Target, a PIN domain from Pseudomonadota: MKVAIDTNILVRLFVIDDEKQHRQSLEILDQAENIIIPTTVFCETIWVLRRLYQQSNHDIYYKLSYFLTHPKLIYAQAEVEAGFAFMQEGGDFADGVNEYAGSQLGAESFATFDQKAIKLFKKLGKNIYSHS

Starting minibinder, 76 residues: MKKSKKKFREQLKNIAKSFFKELKELFKDTGKSEFELVSLVLTGDYKDNPKFKKLYKRKSKEFDKAYEEYKKEKKK

Folding the sequences together gives this model.
Amino acid sequence: MKVAIDTNILVRLFVIDDEKQHRQSLEILDQAENIIIPTTVFCETIWVLRRLYQQSNHDIYYKLSYFLTHPKLIYAQAEVEAGFAFMQEGGDFADGVNEYAGSQLGAESFATFDQKAIKLFKKLGKNIYSHS
Amino acid sequence: MKKSKKKFREQLKNIAKSFFKELKELFKDTGKSEFELVSLVLTGDYKDNPKFKKLYKRKSKEFDKAYEEYKKEKKK
Repeated sequence: MKVAIDTNILVRLFVIDDEKQHRQSLEILDQAENIIIPTTVFCETIWVLRRLYQQSNHDIYYKLSYFLTHPKLIYAQAEVEAGFAFMQEGGDFADGVNEYAGSQLGAESFATFDQKAIKLFKKLGKNIYSHS
Repeated sequence: MKKSKKKFREQLKNIAKSFFKELKELFKDTGKSEFELVSLVLTGDYKDNPKFKKLYKRKSKEFDKAYEEYKKEKKK
């Protein structure tokens, strides 16, 4: 069966704070023919791992980089790579995803109130919306 | 796709294959499933297994080396 998973399924692979859900997640993934991970699930999982479990950007990127080589996984590679690239510059994964996904839909600029994100995107040569 | 990005992806695939192969050997007598072994990498919990701790540390260094090489080539 080709199975799409939510954030709680994916988080249980990274943290074992609920033994029953951990086992159930492993069973779902082991039995699946393909495992589809929506980009929003990556955004939420990384946020949870950073904020609730205090994992570093380096450890999250390292662990996910290995995980994502698995042949069963299907995900939006370009969006996820954009998130990782921005995260490695010190930004939030979700901002990198959103800027990229918006550009692919035809956006000419990216609007945000996050001053750290604005600084990083300008350094990367991205066009940030100017409110004048 | 840029040549350096393709090279980095191939290096990651090779590191991951060898990591998973060594994990299977290390835990061969435990009956652990494929995603149980994957979860060992993702949790990073190796306190009770010095061989796993050493393996994880070595693979992390291999990753860091490949990533630093990719970053240097990307800037060129």

The binder's three helices meet a mostly helical site. Helix 1 lies against the target's Tyr66. Helix 2 covers a hydrophobic patch that includes the target's Leu13, Phe14, Leu29 and Phe67, and helix 3 reaches its His58, Tyr61 and Tyr62. Every structure and every effect on binding described here is a computational prediction, not a measurement. Mutations are always in the binder, and each mutant is built from and compared with the best design so far.

## Mutant 1: position 36

After E36I, does the binder bind the target more or less avidly?

Result: Far less avidly, the prediction says. Glu36, in helix 2, rests against the target's Leu26, close to Arg23. Isoleucine might seem a natural partner for a leucine, yet the mutant has no reliably modelled binding position. Losing a negative charge near the arginine may be the reason.

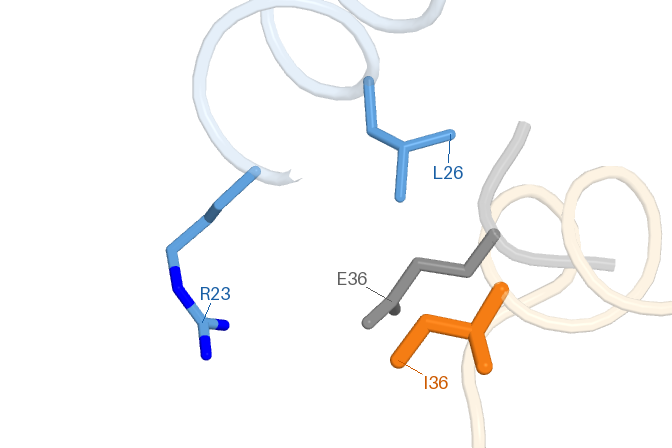
E36I beside the target's Arg23 and Leu26, with the old side chain gray, the new one orange and target residues blue. Only one of the repeated predictions is pictured each time, with dashes for its possible hydrogen bonds; the text goes by what most predictions agree on, which may be fewer bonds.

## Mutant 2: position 42

Does L42I make the binder–target association less stable?

Result: Yes, the predicted association is less stable. Leu42, in helix 2, sits among the target's Leu13, Phe14, Lys63 and Phe67, and its backbone hydrogen-bonds to Lys63. Isoleucine loses touch with Lys63, and the binder's Val38 slips off the target's Phe67. The two side chains are the same size, so shape probably matters here.

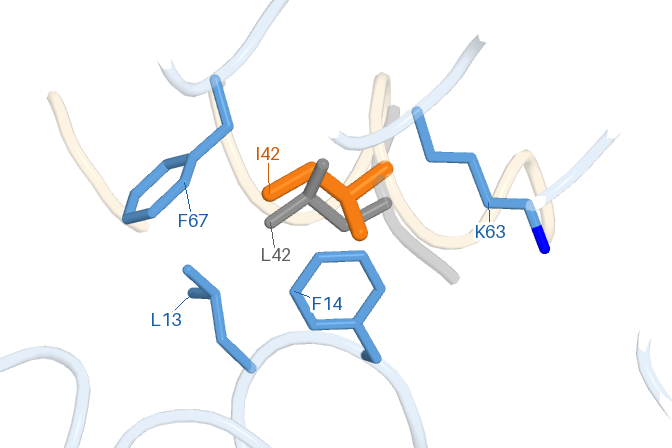
L42I among the target's Leu13, Phe14, Lys63 and Phe67.

## Mutant 3: positions 5 and 36

True or false: K5L with E36D makes the binder a weaker binder of the target.

Result: True, it is predicted to be weaker. In helix 1, Leu5 only grazes the target's Glu81, as lysine did. Asp36 keeps its charge but hardly reaches the target's Arg23 or Leu26, and the binder's Ser33 and Phe35 lose their hydrogen bonds to the target's Asp30. Aspartate may be too short, though K5L could also contribute.

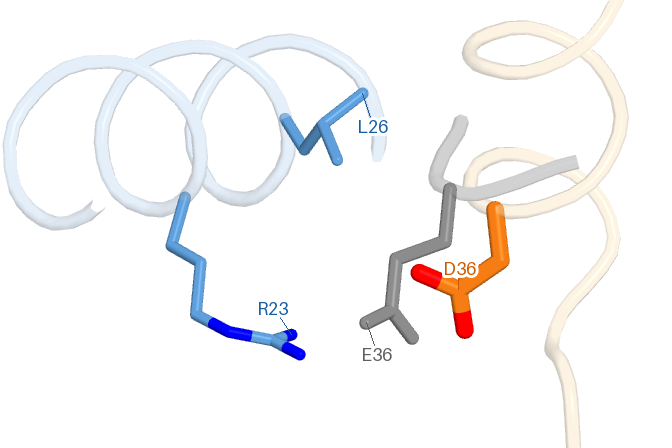
E36D near the target's Arg23 and Leu26.

## Mutant 4: position 42

Does L42N leave the binder binding more or less avidly?

Result: Much less avidly, by computation. Asn42 gains a hydrogen bond to the backbone of the target's Leu13 and still touches Phe14, but gives up leucine's packing against Leu13, Lys63 and Phe67. The new bond apparently cannot pay for placing a polar amide in a greasy pocket.

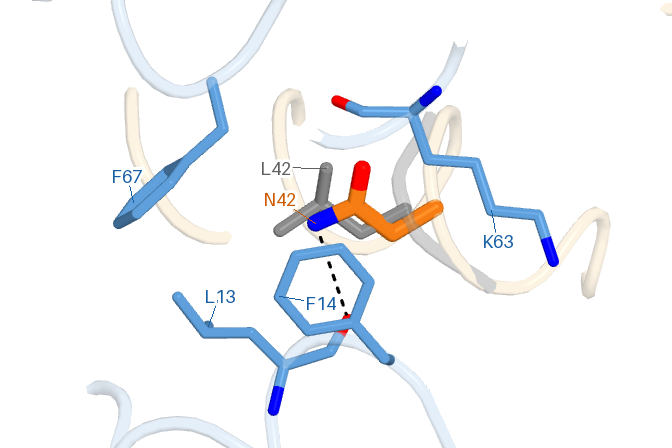
L42N with the target's Leu13, Phe14, Lys63 and Phe67.

## Mutant 5: positions 42 and 59

Do L42Y and K59V together make the association less stable?

Result: Yes, its computed stability falls sharply. Leu42 fills the pocket, and the backbone of Lys59, in helix 3, hydrogen-bonds to the target's Tyr66. With both replaced, no dependable bound arrangement emerges. Tyrosine may be too bulky, but valine is also a poor helix former, and the two effects cannot be separated.

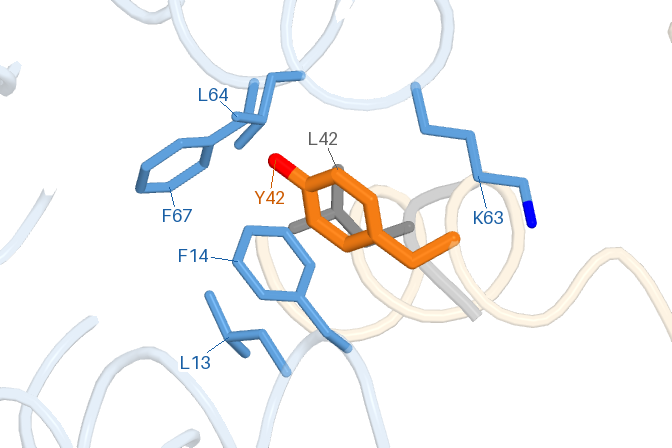
L42Y with the target's Leu13, Phe14, Lys63, Leu64 and Phe67.

## Mutant 6: position 16

True or false: A16H weakens binding.

Result: False, predicted binding becomes stronger. Ala16, in helix 1, touches the target's Tyr66 and Thr69. Histidine keeps that packing, extends it to Ser65 and hydrogen-bonds to the Ser65 backbone. A ring with polar nitrogens seems well suited to this partly polar surface. A16H is carried forward.

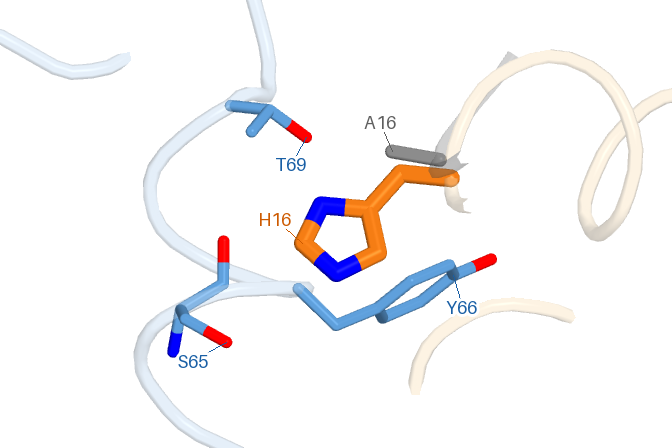
A16H beside the target's Ser65, Tyr66 and Thr69.

## Mutant 7: positions 16 and 38

After H16M and V38I, is binding more or less avid?

Result: Less avid, as modelled. Met16 lies against the target's Tyr62, Tyr66 and Thr69 but cannot keep histidine's bond to Ser65. In helix 2, Ile38 retains valine's contact with the target's Tyr66 and adds His70. The lost hydrogen bond is a plausible cause, although either mutation could be responsible.

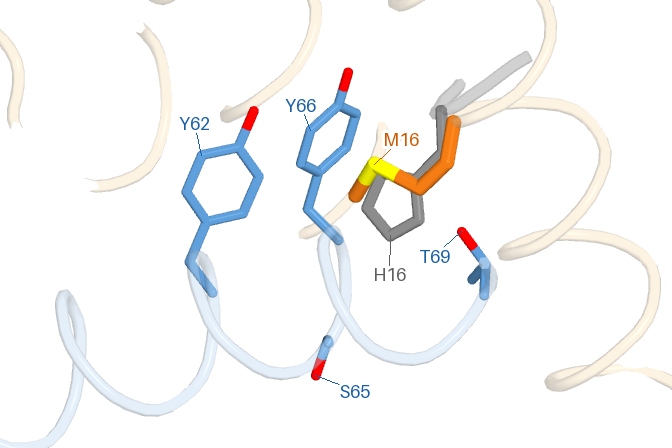
H16M with the target's Tyr62, Ser65, Tyr66 and Thr69.

## Mutant 8: position 74

Does K74V destabilize the association?

Result: No, predicted stability is about the same. Lys74, at the end of helix 3, only brushes the target's Gln88 and Glu89, and valine makes no lasting contact. There seems to be little to lose at this edge. The best design so far keeps lysine.

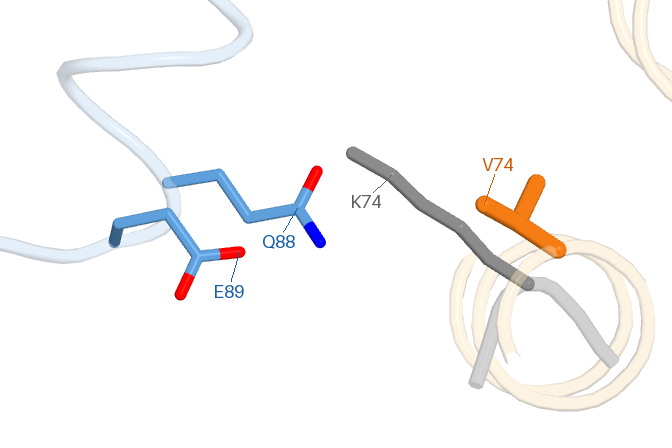
K74V near the target's Gln88 and Glu89.

## Mutant 9: positions 8 and 19

True or false: F8Y with F19L makes a weaker binder.

Result: False; its computed binding barely shifts. In helix 1, Tyr8 packs against and hydrogen-bonds to the target's Tyr61, which phenylalanine scarcely reached. Leu19 meets the target's Tyr66 as Phe19 did, while the binder's Tyr56 loses the target's Tyr62. Gains and losses may cancel, and neither mutation is kept.

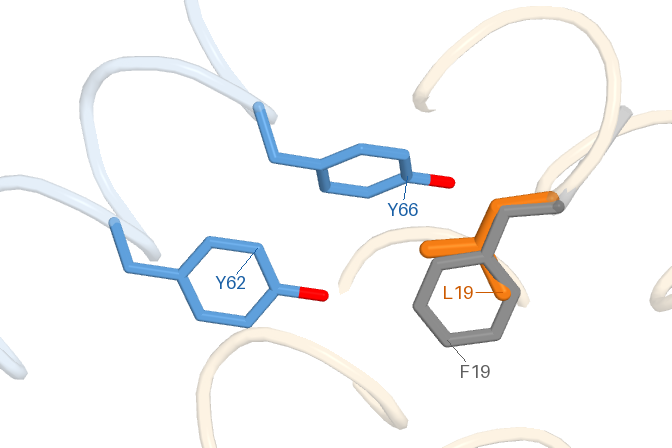
F19L beside the target's Tyr62 and Tyr66.

## Mutant 10: position 41

With V41M, does the binder hold the target more or less avidly?

Result: Far less avidly, it is predicted. Val41, in helix 2, leans on the target's Tyr66, and so does methionine. The contacts do not explain the drop, though a longer, more flexible side chain may fit poorly here.

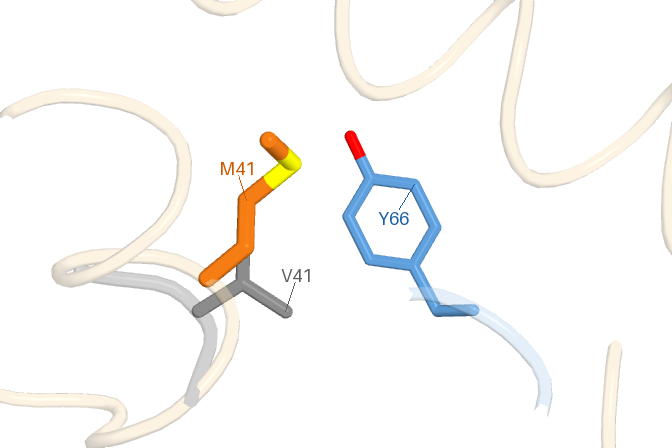
V41M against the target's Tyr66.

## Mutant 11: positions 12 and 42

Do L12E and L42V make the association less stable?

Result: No, the modelled association becomes more stable. Leu12, in helix 1, hardly touches the target's Ser65, whereas glutamate packs against Tyr61 and hydrogen-bonds to it. Val42 keeps the contacts with the target's Leu13, Phe14 and Lys63, including the backbone bond. It no longer reaches Phe67, which the binder's Phe35 now meets. The binder's His16 and Phe20 also gain packing on the target's Tyr62 and Tyr66, respectively. Neither mutation can be credited alone, and both are carried forward.

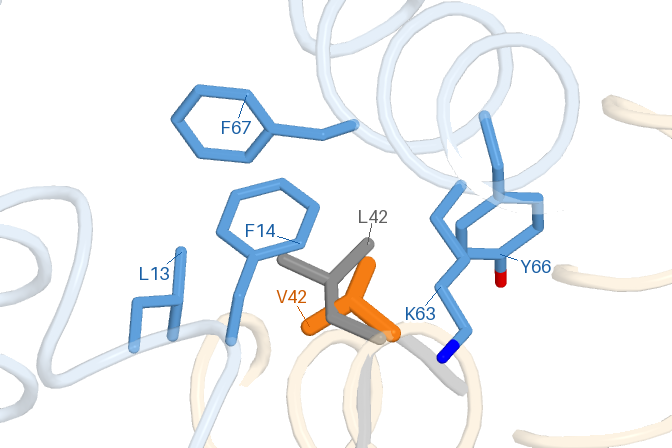
L42V among the target's Leu13, Phe14, Lys63, Tyr66 and Phe67.

## Mutant 12: positions 12 and 60

True or false: E12Q with S60V weakens the binder's hold.

Result: False; predicted binding is essentially unchanged. Gln12 makes the same contacts with the target's Tyr61 as glutamate, suggesting that the charge is dispensable. In helix 3, Val60 packs against the target's Tyr62, which serine only skims, but the binder's Tyr56 loses that ring. Neither mutation is adopted.

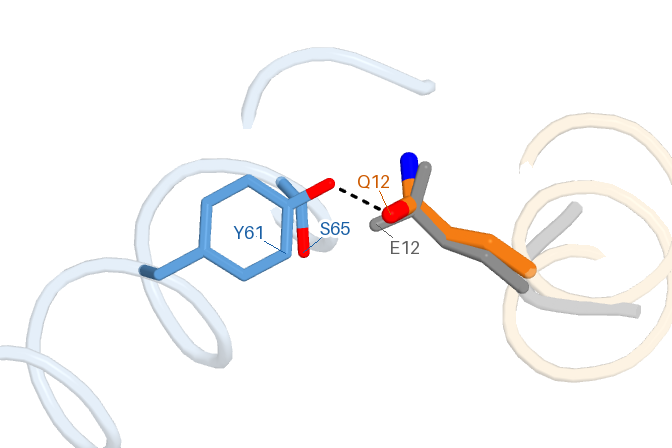
E12Q near the target's Tyr61 and Ser65.

## Mutant 13: position 39

After S39H, is the target bound more or less avidly?

Result: Apparently neither; computed binding looks unchanged. Ser39, in helix 2, by now makes only glancing contact with the target's Leu13, His22 and Leu26. Histidine packs against Leu13 and His22 and hydrogen-bonds to the Leu13 backbone, while the binder's Tyr56 again leaves the target's Tyr62. Added contacts need not bring an advantage, and serine stays.

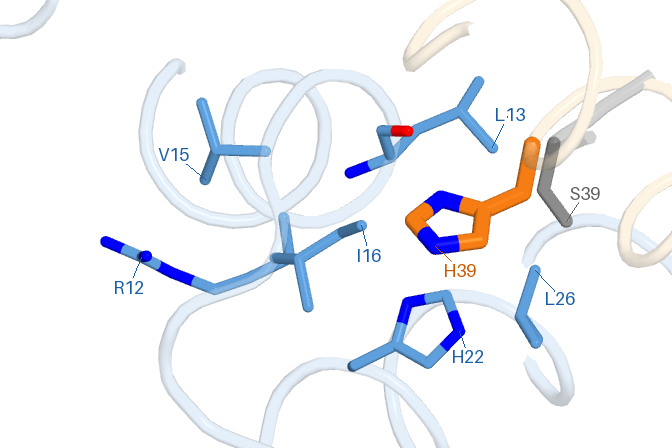
S39H with the target's Leu13, His22, Leu26 and neighboring residues.

## Mutant 14: position 59

Does K59Q make the association less stable?

Result: Yes, it is expected to be less stable. In the best design so far, Lys59 only grazes the target's Tyr62, and glutamine does likewise. The contacts offer no explanation, though the lost positive charge might matter. Lysine stays.

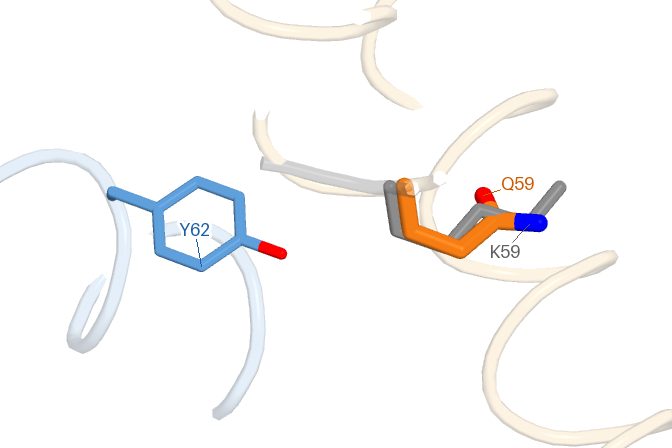
K59Q near the target's Tyr62.

## Mutant 15: positions 19 and 42

True or false: F19I with V42M makes a weaker binder.

Result: True, and the predicted loss is large. Ile19 keeps the target's Tyr66 and adds Tyr62, while Met42 keeps valine's partners and adds Phe67. These contacts do not account for the loss. Methionine may crowd the pocket, or isoleucine may sit badly in helix 1.

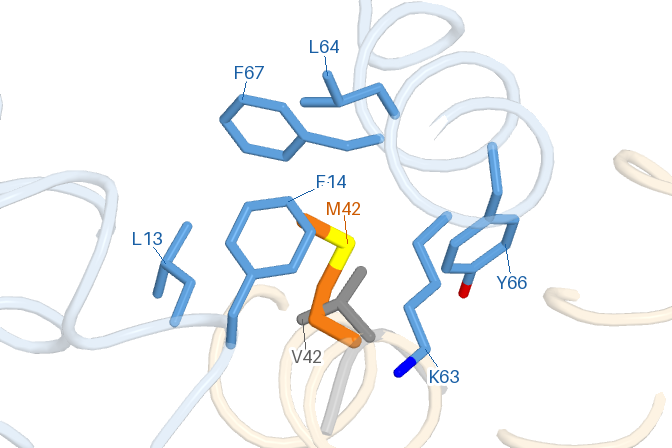
V42M among the target's Leu13, Phe14, Lys63, Leu64, Tyr66 and Phe67.

## Mutant 16: position 60

After S60R, does the binder bind more or less avidly?

Result: More avidly, the prediction says. Where Ser60 skims the target's Tyr62, arginine packs against the ring and forms a salt bridge with Asp59. The binder's Phe63 also gains contact with the target's His58. Valine reached the same ring in a double mutant without a net gain, so the charge pairing probably helps. S60R is kept.

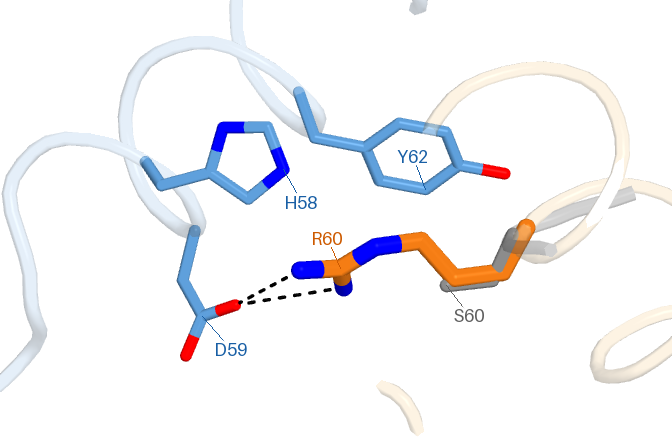
S60R beside the target's His58, Asp59 and Tyr62.

## What this target wants

The best design overall carries L12E, A16H, L42V and S60R. It is predicted to bind far better than the starting design, with a confidently modelled interface.

Its sequence: MKKSKKKFREQEKNIHKSFFKELKELFKDTGKSEFELVSLVVTGDYKDNPKFKKLYKRKRKEFDKAYEEYKKEKKK

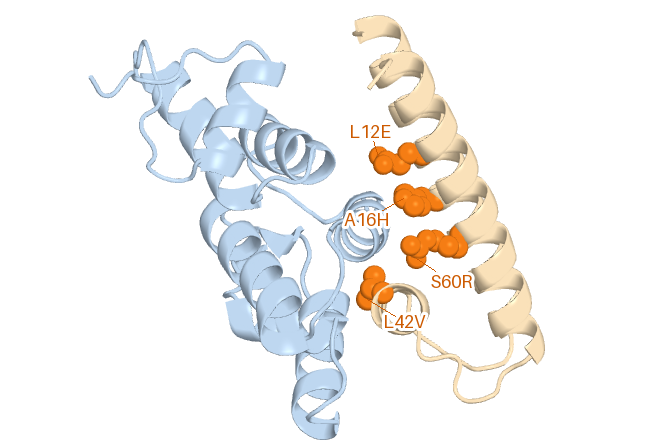
The whole final complex, with the target pale blue, the binder pale orange and side chains that differ from the start as orange spheres.

The predictions favor a closely fitted hydrophobic center. The binder's Phe19, Phe20, Val38 and Val41 gather around the target's Tyr66, while Phe35 covers the target's Leu29, Ile35 and Phe67. Binder position 42 suits leucine or, alongside Glu12, valine in the pocket by the target's Leu13 and Phe14. In helix 3, Phe63 lies against the target's Tyr61 and Tyr62.

Around that center, they favor side chains that both pack and make polar bonds: histidine at 16 for the target's Ser65, glutamate or perhaps glutamine at 12 for Tyr61, and arginine at 60 for Asp59 and Tyr62. They also favor keeping Lys59 and Glu36, which in the final model forms a salt bridge with the target's Arg23.

They disfavor isoleucine at 36, methionine at 41, asparagine or isoleucine at 42, and glutamine at 59. Tyrosine or methionine at 42, aspartate at 36 and methionine at 16 are also suspect, though each appears only with a second mutation. Positions 39 and 74 look more forgiving.